User: Which surface of this DUF3168 domain-containing protein does the minibinder cover?

Target: MKNILIDIYELLIHDPFITEHVANRIKFDVYPEPGNIALPYIVMSEIDDTLPTEYADNDNLALSYLVQIDVYVPLKSSTQPRELCADLSYHISRLLKDNLGMANTSNSQPEYSDEFQVYRRAKRYEGIFYRNEIMNN

Starting binder: SEEERARAEFRREMREFFEETARENGLPPLGEEFIDERERYVKNFDTLEELRAFLKVLQKAFRRKIAAALAQ

Computed backbone of the complex, before any changes:
């Protein structure tokens, strides 16, 4: 059975560029407390928790996934933290497109929190998966 | 440790969910391999809040599988 969040998680946790900078700091839905994060960190969440599973005919059962992935890079965690945040976020977008066919559909503005000295980028990704993809994983 | 207790609580809640949900939908009992596959990332989460968020991801995926199986 296909679990898109877990499939994405497995891509990230096994990717050399991601793990070099983020290690295993990849979480679902739990956002870091500012000031408690010394190293780069990723948060994943599913934005729409209700998906159609209606069966119109044998070939048309499909699920739509909308996922948000946030990258945090603390100022002191890198010599180029703004660039690292952008590079990690872009690399994630390539992994999802190339391996899962999920397209980046929206982006938040890049931001820096001066209070907590952290760079953040958020991207949203969409994928549509059909019955045979859902049932055969 | 507190982390070990959180992980033990997570494993119990996860097993209870999958077993009860399988039973309620007329599915055969799930095997230990099924449970073990879902548990392999537990060590990457440190708090009960993080583990419960992970559990919700697993629960949603299972409910979707059941819904897809029952659509016919």
């Amino acid at each position: 059975m296909k679990n898109i969040l877990i499939d994405i998680y497995e891509l990230l946790i096994h990717d050399p560029f991601i793990t070099e900078h983020v290690a295993n700091r990849i979480k679902f839905d739990v956002y870091p407390e500012p000031g408690n994060i010394a190293l780069p960190y990723i948060v994943m969440s599913e934005i729409d928790d209700t998906l159609p599973t209606e069966y119109a005919d044998n070939d048309n059962l499909a699920l739509s996934y909308l996922v948000q992935i946030d990258v945090y890079v603390p100022l002191k965690s890198s010599t180029q933290p703004r660039e690292l945040c952008a590079d990690l976020s872009y690399h994630i977008s390539r992994l999802l497109k190339d391996n899962l066919g999920m397209a980046n559909t929206s982006n938040s503005q890049p931001e820096y929190s001066d209070e907590f000295q952290v760079y953040r980028r958020a991207k949203r990704y969409e994928g549509i998966f059909y019955r045979n993809e859902i049932m055969n994983n | 440790s507190e982390e070990e207790r959180a992980r033990a609580e997570f494993r119990r809640e996860m097993r209870e969910f999958f077993e009860e949900t399988a039973r309620e939908n007329g599915l055969p009992p799930l095997g230990e391999e099924f449970i073990d596959e879902r548990e392999r990332y537990v060590k990457n989460f440190d708090t009960l809040e993080e583990l419960r968020a992970f559990l919700k991801v697993l629960q949603k995926a299972f409910r979707r599988k059941i819904a897809a199986a029952l659509a016919q």

Advisor: Its second and third helices cover the target's N-terminal region, from M1 to E10, and the stretch from K27 to V30, reaching across to E46 and Y65. All structures and binding outcomes here are computed predictions, not measurements. Each candidate carries mutations in the binder and is compared with the template, the best design so far.

User: Binder A53 rests against target F28. Would you expect A53→S to destabilise the complex?

Advisor: No, stability likely stays about the same, and the template is unchanged. Serine keeps the contact and hydrogen-bonds to F28's backbone, perhaps just repaying the cost of taking its hydroxyl out of water.

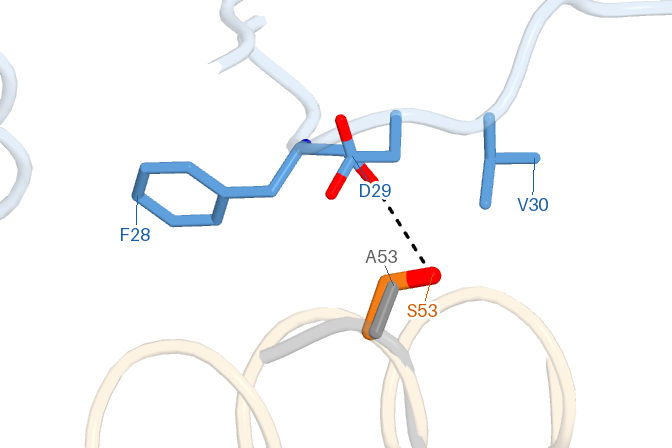
A53→S near target F28, D29 and V30, with the old side chain gray, the new one orange and target residues blue. In every panel, a dashed line is a polar contact in that particular model; a bond that most other predictions lack is treated as absent in the text.

User: E50 lies against target K27 and V30, forming a salt bridge with K27. Is E50→D expected to enhance or reduce affinity?

Advisor: It is expected to reduce it. Aspartate keeps the salt bridge but loses the packing, probably because it is one carbon shorter.

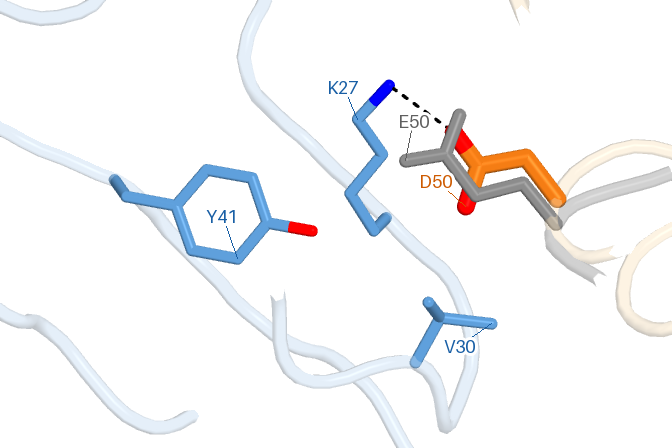
E50→D near target K27, V30 and Y41.

User: F62 only grazes target M1. True or false: F62→Y would cost some binding.

Advisor: False; predicted binding improves, and this becomes the template. The tyrosine has no steady target contact in this model, so the contacts leave the gain unexplained.

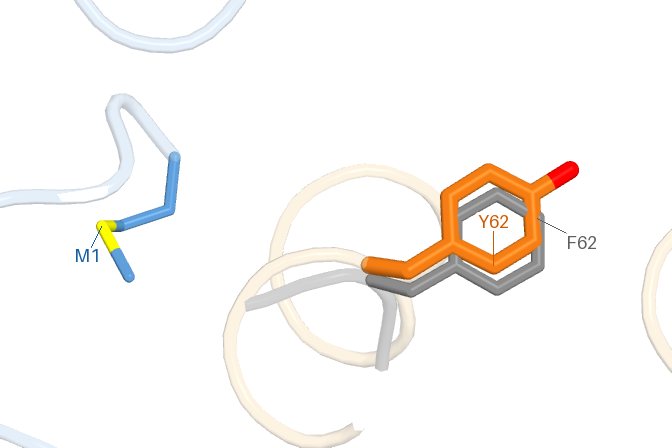
F62→Y beside target M1.

User: R40 pairs with target E10, and E49 leans on target V30. Would R40→H with E49→Y destabilise the complex?

Advisor: Yes, likely by a lot. Tyrosine still meets V30, but histidine hardly reaches E10, and binder N44 loses hydrogen bonds to target N24 and K27. Those losses may matter, though neither mutation can be blamed individually.

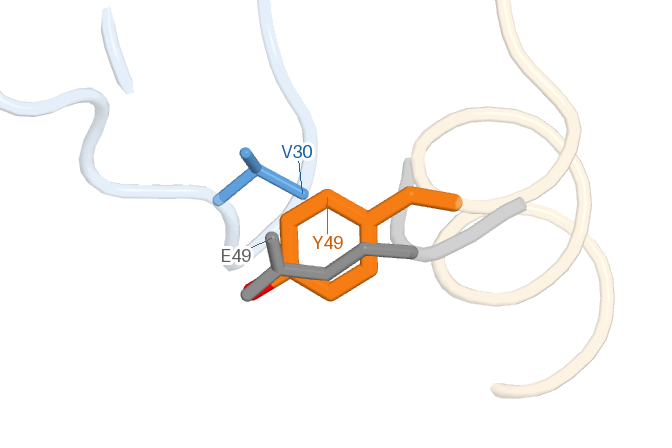
E49→Y beside target V30.

User: D46, in the loop between the two helices, just brushes target K27. Does D46→N enhance or reduce predicted affinity?

Advisor: It reduces it sharply, leaving no reliable bound model. Asparagine is similar in size but neutral, so the negative charge may matter, either near K27 or in organising the loop.

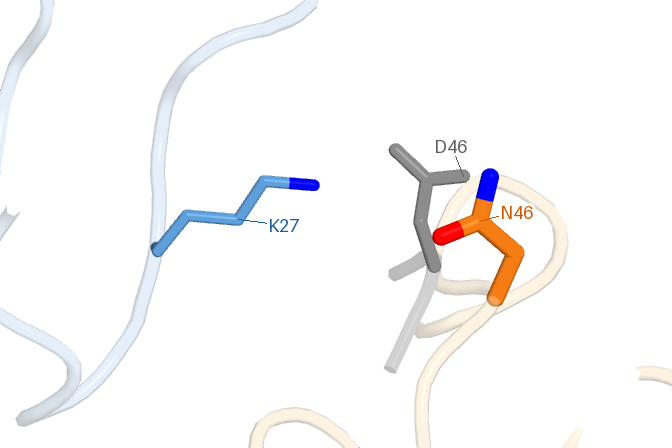
D46→N beside target K27.

User: F45 nestles against target Y9, K27 and F28, while E50 holds K27 and V30. True or false: F45→Y with E50→R would cost binding.

Advisor: True, the predicted loss is large, with no trustworthy pose. Arginine could repel K27 and the hydroxyl could crowd a snug site, but their effects cannot be separated.

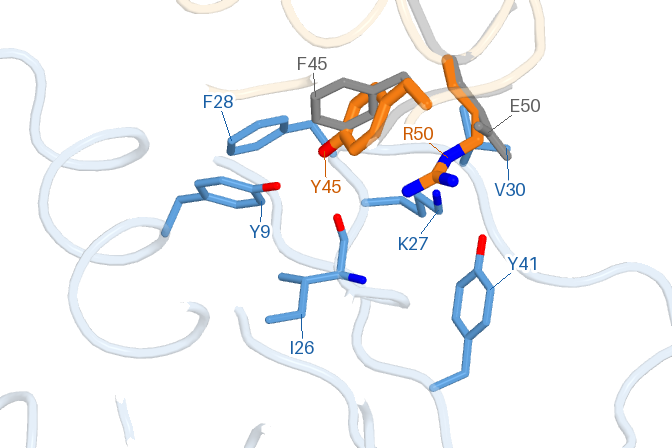
F45→Y and E50→R overlaid on the earlier pose, near target Y9, K27, F28 and V30.

User: A68 scarcely reaches target R131, I134 and M135. Would you expect A68→L to destabilise the complex?

Advisor: No, it likely stabilises it, and the mutation joins the template. Leucine packs against target L63 and I134, with a backbone hydrogen bond to R131. It probably fills a hydrophobic gap that alanine leaves open.

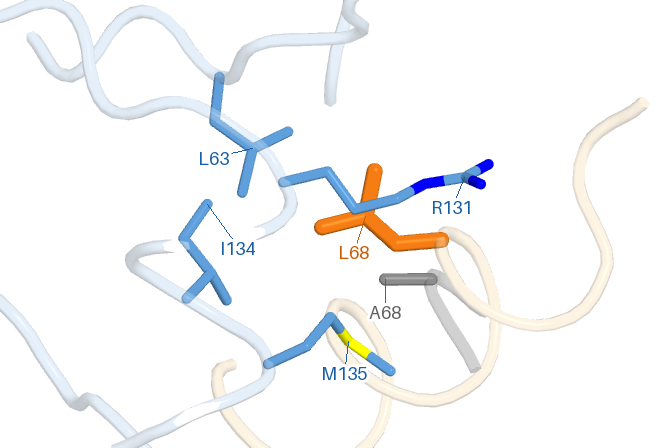
A68→L among target L63, R131, I134 and M135.

User: A53 touches target F28, and R64 pairs with target E46 while lying against L51 and L63. Is A53→V with R64→L expected to enhance or reduce affinity?

Advisor: It is expected to reduce it greatly. Valine adds contacts with target D29 and V30, while leucine keeps only L63. Losing the salt bridge is a plausible cause, though valine could also be too bulky.

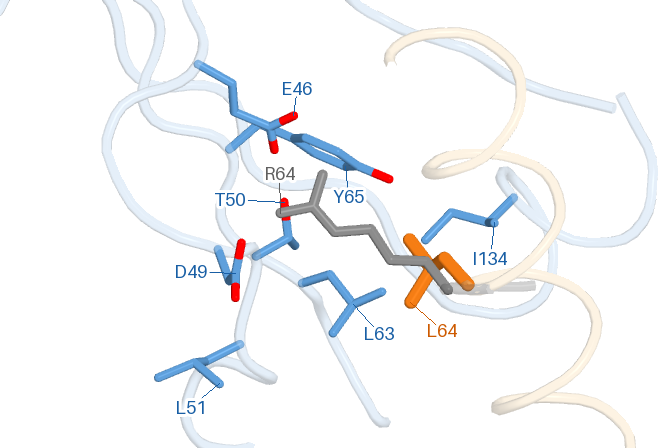
R64→L near target E46, L51, L63 and Y65.

User: K65 lies against target M1 and M135. True or false: K65→N would cost binding.

Advisor: False; it gains predicted binding and is carried forward. Asparagine touches target M1 and I134 and hydrogen-bonds to the backbone of K2. A short, neutral amide may fit better beside the target's positively charged N-terminus.

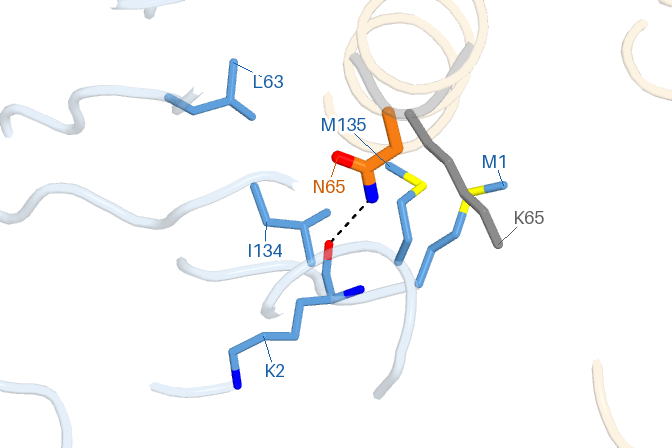
K65→N near target M1, K2, I134 and M135.

User: D46 still only skims target K27. Would D46→W destabilise the complex?

Advisor: Yes, likely severely. Tryptophan reaches target F28, but binder A53 loses that residue, F45 loses target Y9, and R40 loses target E10. Like asparagine, it removes the charge, and its bulk may also displace its neighbours.

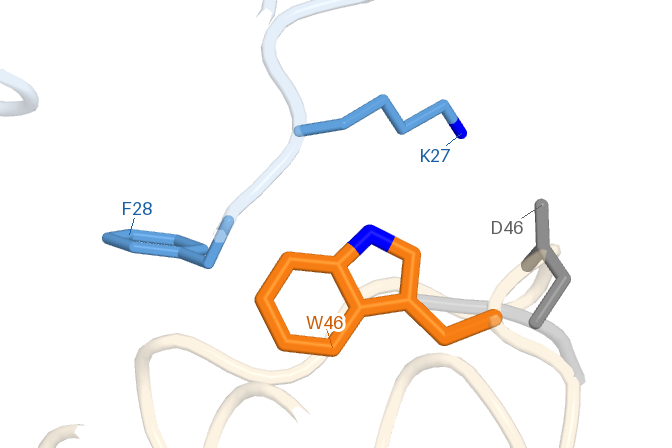
D46→W near target K27 and F28.

User: Back to E50, with its salt bridge to target K27 and packing on V30. Does E50→F enhance or reduce predicted affinity?

Advisor: It reduces it drastically, and no dependable pose emerges. A ring cannot replace the salt bridge, so the site seems to need glutamate's charge as well as its length.

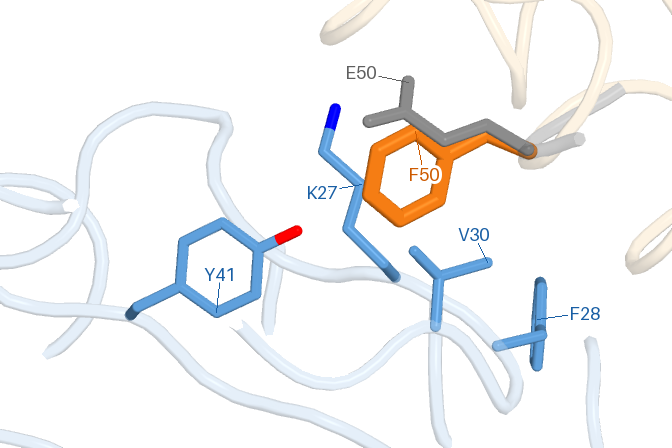
E50→F overlaid on the earlier pose, near target K27, F28 and V30.

User: E37 has no steady target contact, and A61 sits against target N3. True or false: E37→K with A61→G would cost binding.

Advisor: False; predicted binding rises, and both enter the template. Lysine forms salt bridges with target D7 and E10, as binder R40 gives up E10, while glycine hardly touches N3. Binder F34 and R38 also engage target M1. Reversing the charge beside two acids is an appealing explanation, but glycine may contribute by making room.

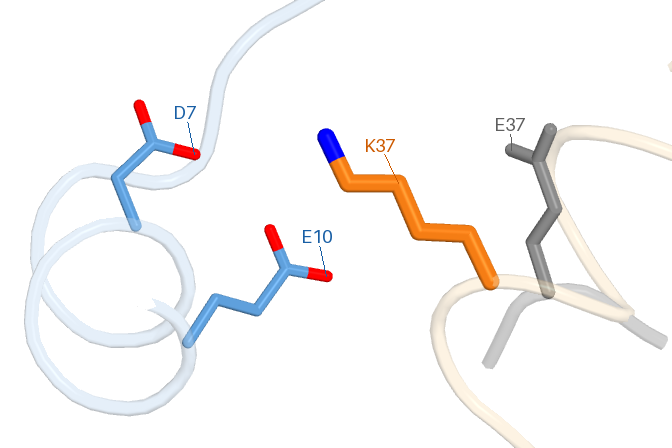
E37→K facing target D7 and E10.

User: F34 now touches target M1, and F45 sits among target Y9, K27 and F28. Would F34→Y with F45→W destabilise the complex?

Advisor: Yes, likely so much that no credible pose remains. Both enlargements of F45 fare badly, hinting at limited room, but each comes with a second mutation.

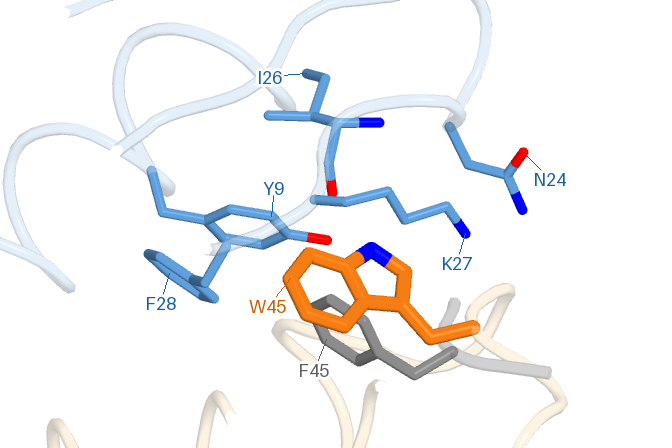
F45→W overlaid on the earlier pose, near target Y9, K27 and F28.

User: V57 packs against target L5, I6 and F28, with a backbone hydrogen bond to N3. Is V57→W expected to enhance or reduce affinity?

Advisor: It is expected to reduce it markedly. Tryptophan reaches target D29, M44, S45 and E46, but the binder shifts, losing contacts with target M1 and D7. The large ring probably wedges the partners out of alignment.

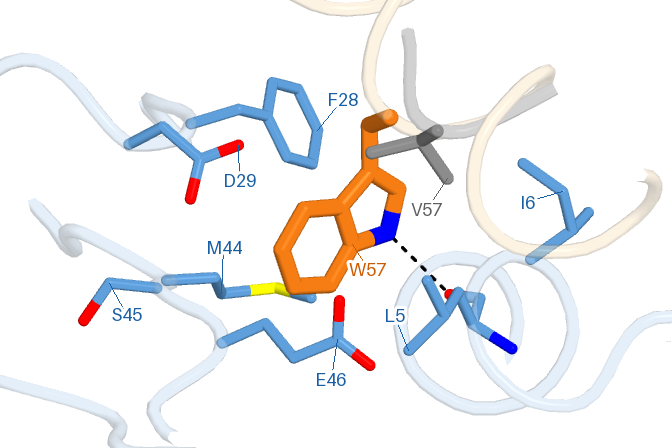
V57→W near target L5, I6, F28 and M44.

User: F54 rests on target I6 and F28. True or false: F54→Y would cost binding.

Advisor: True, much of the predicted binding goes, and the pose becomes uncertain. The added hydroxyl presumably lacks room or a polar partner on this hydrophobic patch.

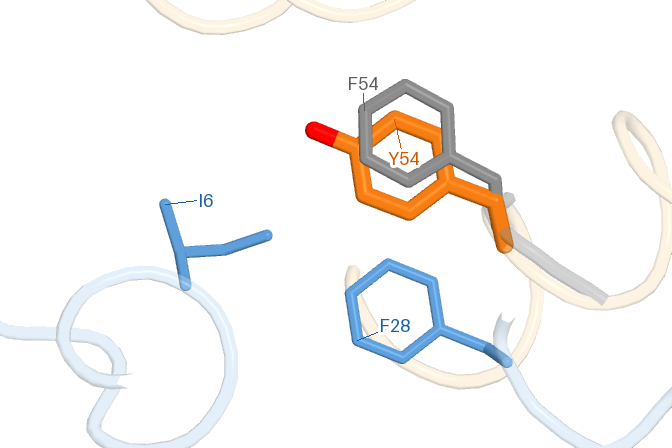
F54→Y overlaid on the earlier pose, beside target I6 and F28.

User: E50 still holds target K27 and V30. On the current template, would E50→D destabilise the complex?

Advisor: Yes, and this time the predicted loss is large. Aspartate makes no steady target contact, and the binder moves, breaking links to target M1 and D7. Again, the shorter reach is the likely trouble.

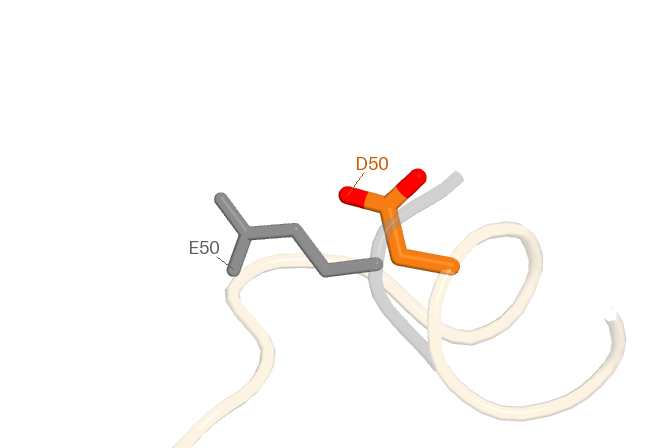
E50→D with the old binder overlaid on the new pose, and no target residue near enough to draw.

User: L68 now packs against target L61, L63, R131, I134 and M135. Does L68→Y enhance or reduce predicted affinity?

Advisor: It reduces it. Tyrosine hydrogen-bonds to the backbone of target L61, A62 and R131 but loses M135, and contacts with target M1 and D7 lapse elsewhere. Leucine seems large enough to fill this site without disturbing the rest.

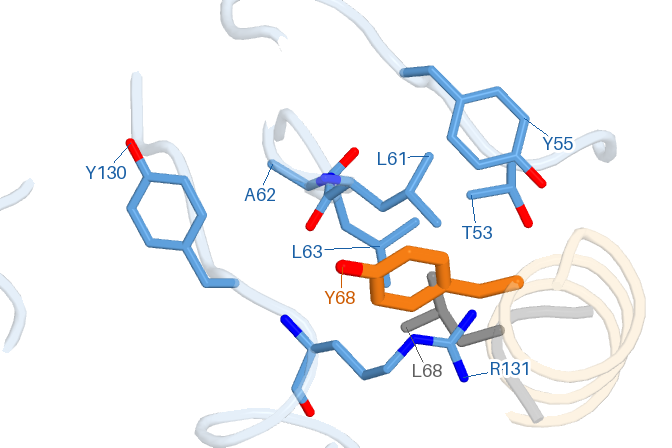
L68→Y near target L61, A62, L63 and R131.

User: L30 grazes target M1, and N44 hydrogen-bonds to target Y9, N24 and, through backbone, K27. True or false: L30→F with N44→F would cost binding.

Advisor: True, the predicted loss is heavy, with no convincing bound model. Phenylalanine cannot make asparagine's side-chain hydrogen bonds, though L30→F may share the blame.

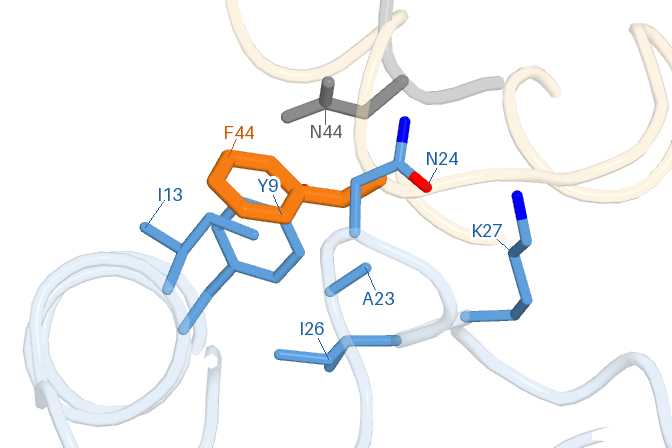
N44→F overlaid on the earlier pose, near target Y9, N24 and K27.

User: Y62 lies against target M1 in the current template. Would you expect Y62→A to destabilise the complex?

Advisor: Yes, likely by a wide margin. Alanine makes no steady contact, binder F34 and R38 lose target M1, and K37 loses target D7. The ring may brace the binder's helices around M1.

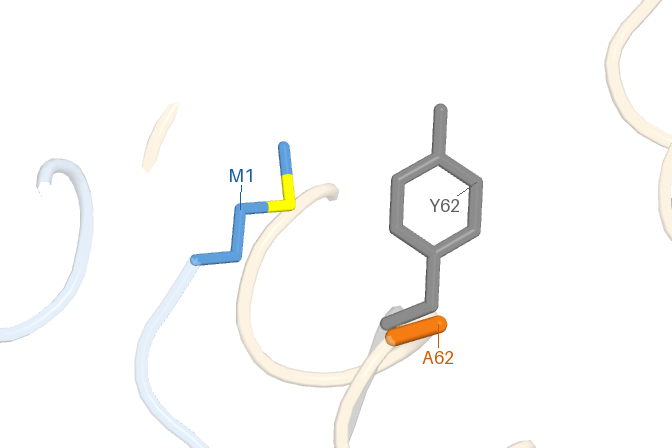
Y62→A beside target M1.

User: Which design comes out best overall?

Advisor: The one carrying E37→K, A61→G, F62→Y, K65→N and A68→L. It is predicted to bind far better than the starting design, with a confidently modelled interface.

Final binder: SEEERARAEFRREMREFFEETARENGLPPLGEEFIDKRERYVKNFDTLEELRAFLKVLQKGYRRNIALALAQ

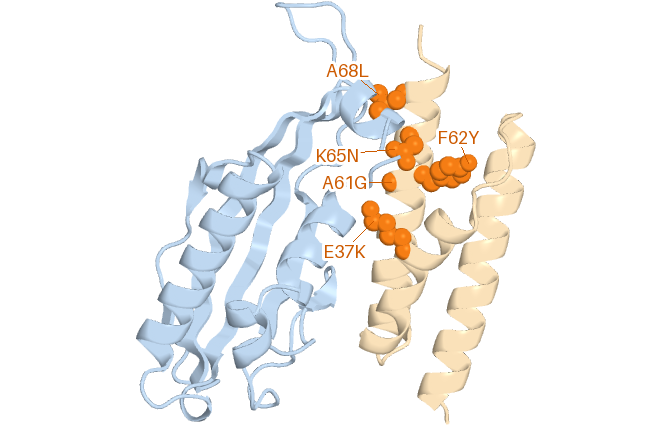
The whole final complex, with the target pale blue, the binder pale orange and the mutated side chains as orange spheres.

User: So what does this target want from a binder?

Advisor: The predictions favor a closely fitted hydrophobic centre, with binder F45, F54 and V57 over target L5, I6, Y9 and F28. Leucine at binder position 68 extends the packing to target L63 and I134, while tyrosine at 62 and asparagine at 65 suit the region around target M1.

Around that centre, they favor matched charges, especially binder D46 and E50 by target K27. Binder K37 against target D7 and E10, R64 against target E46, and N44's hydrogen bonds also look useful, though that evidence comes only from paired mutations.

They argue against removing the charge at binder positions 46 or 50, shortening E50, adding a hydroxyl at 54, putting large rings at 57 or 68, and stripping the ring from 62. Extra contacts at one position seem to count for little when they pull the rest of the interface out of place.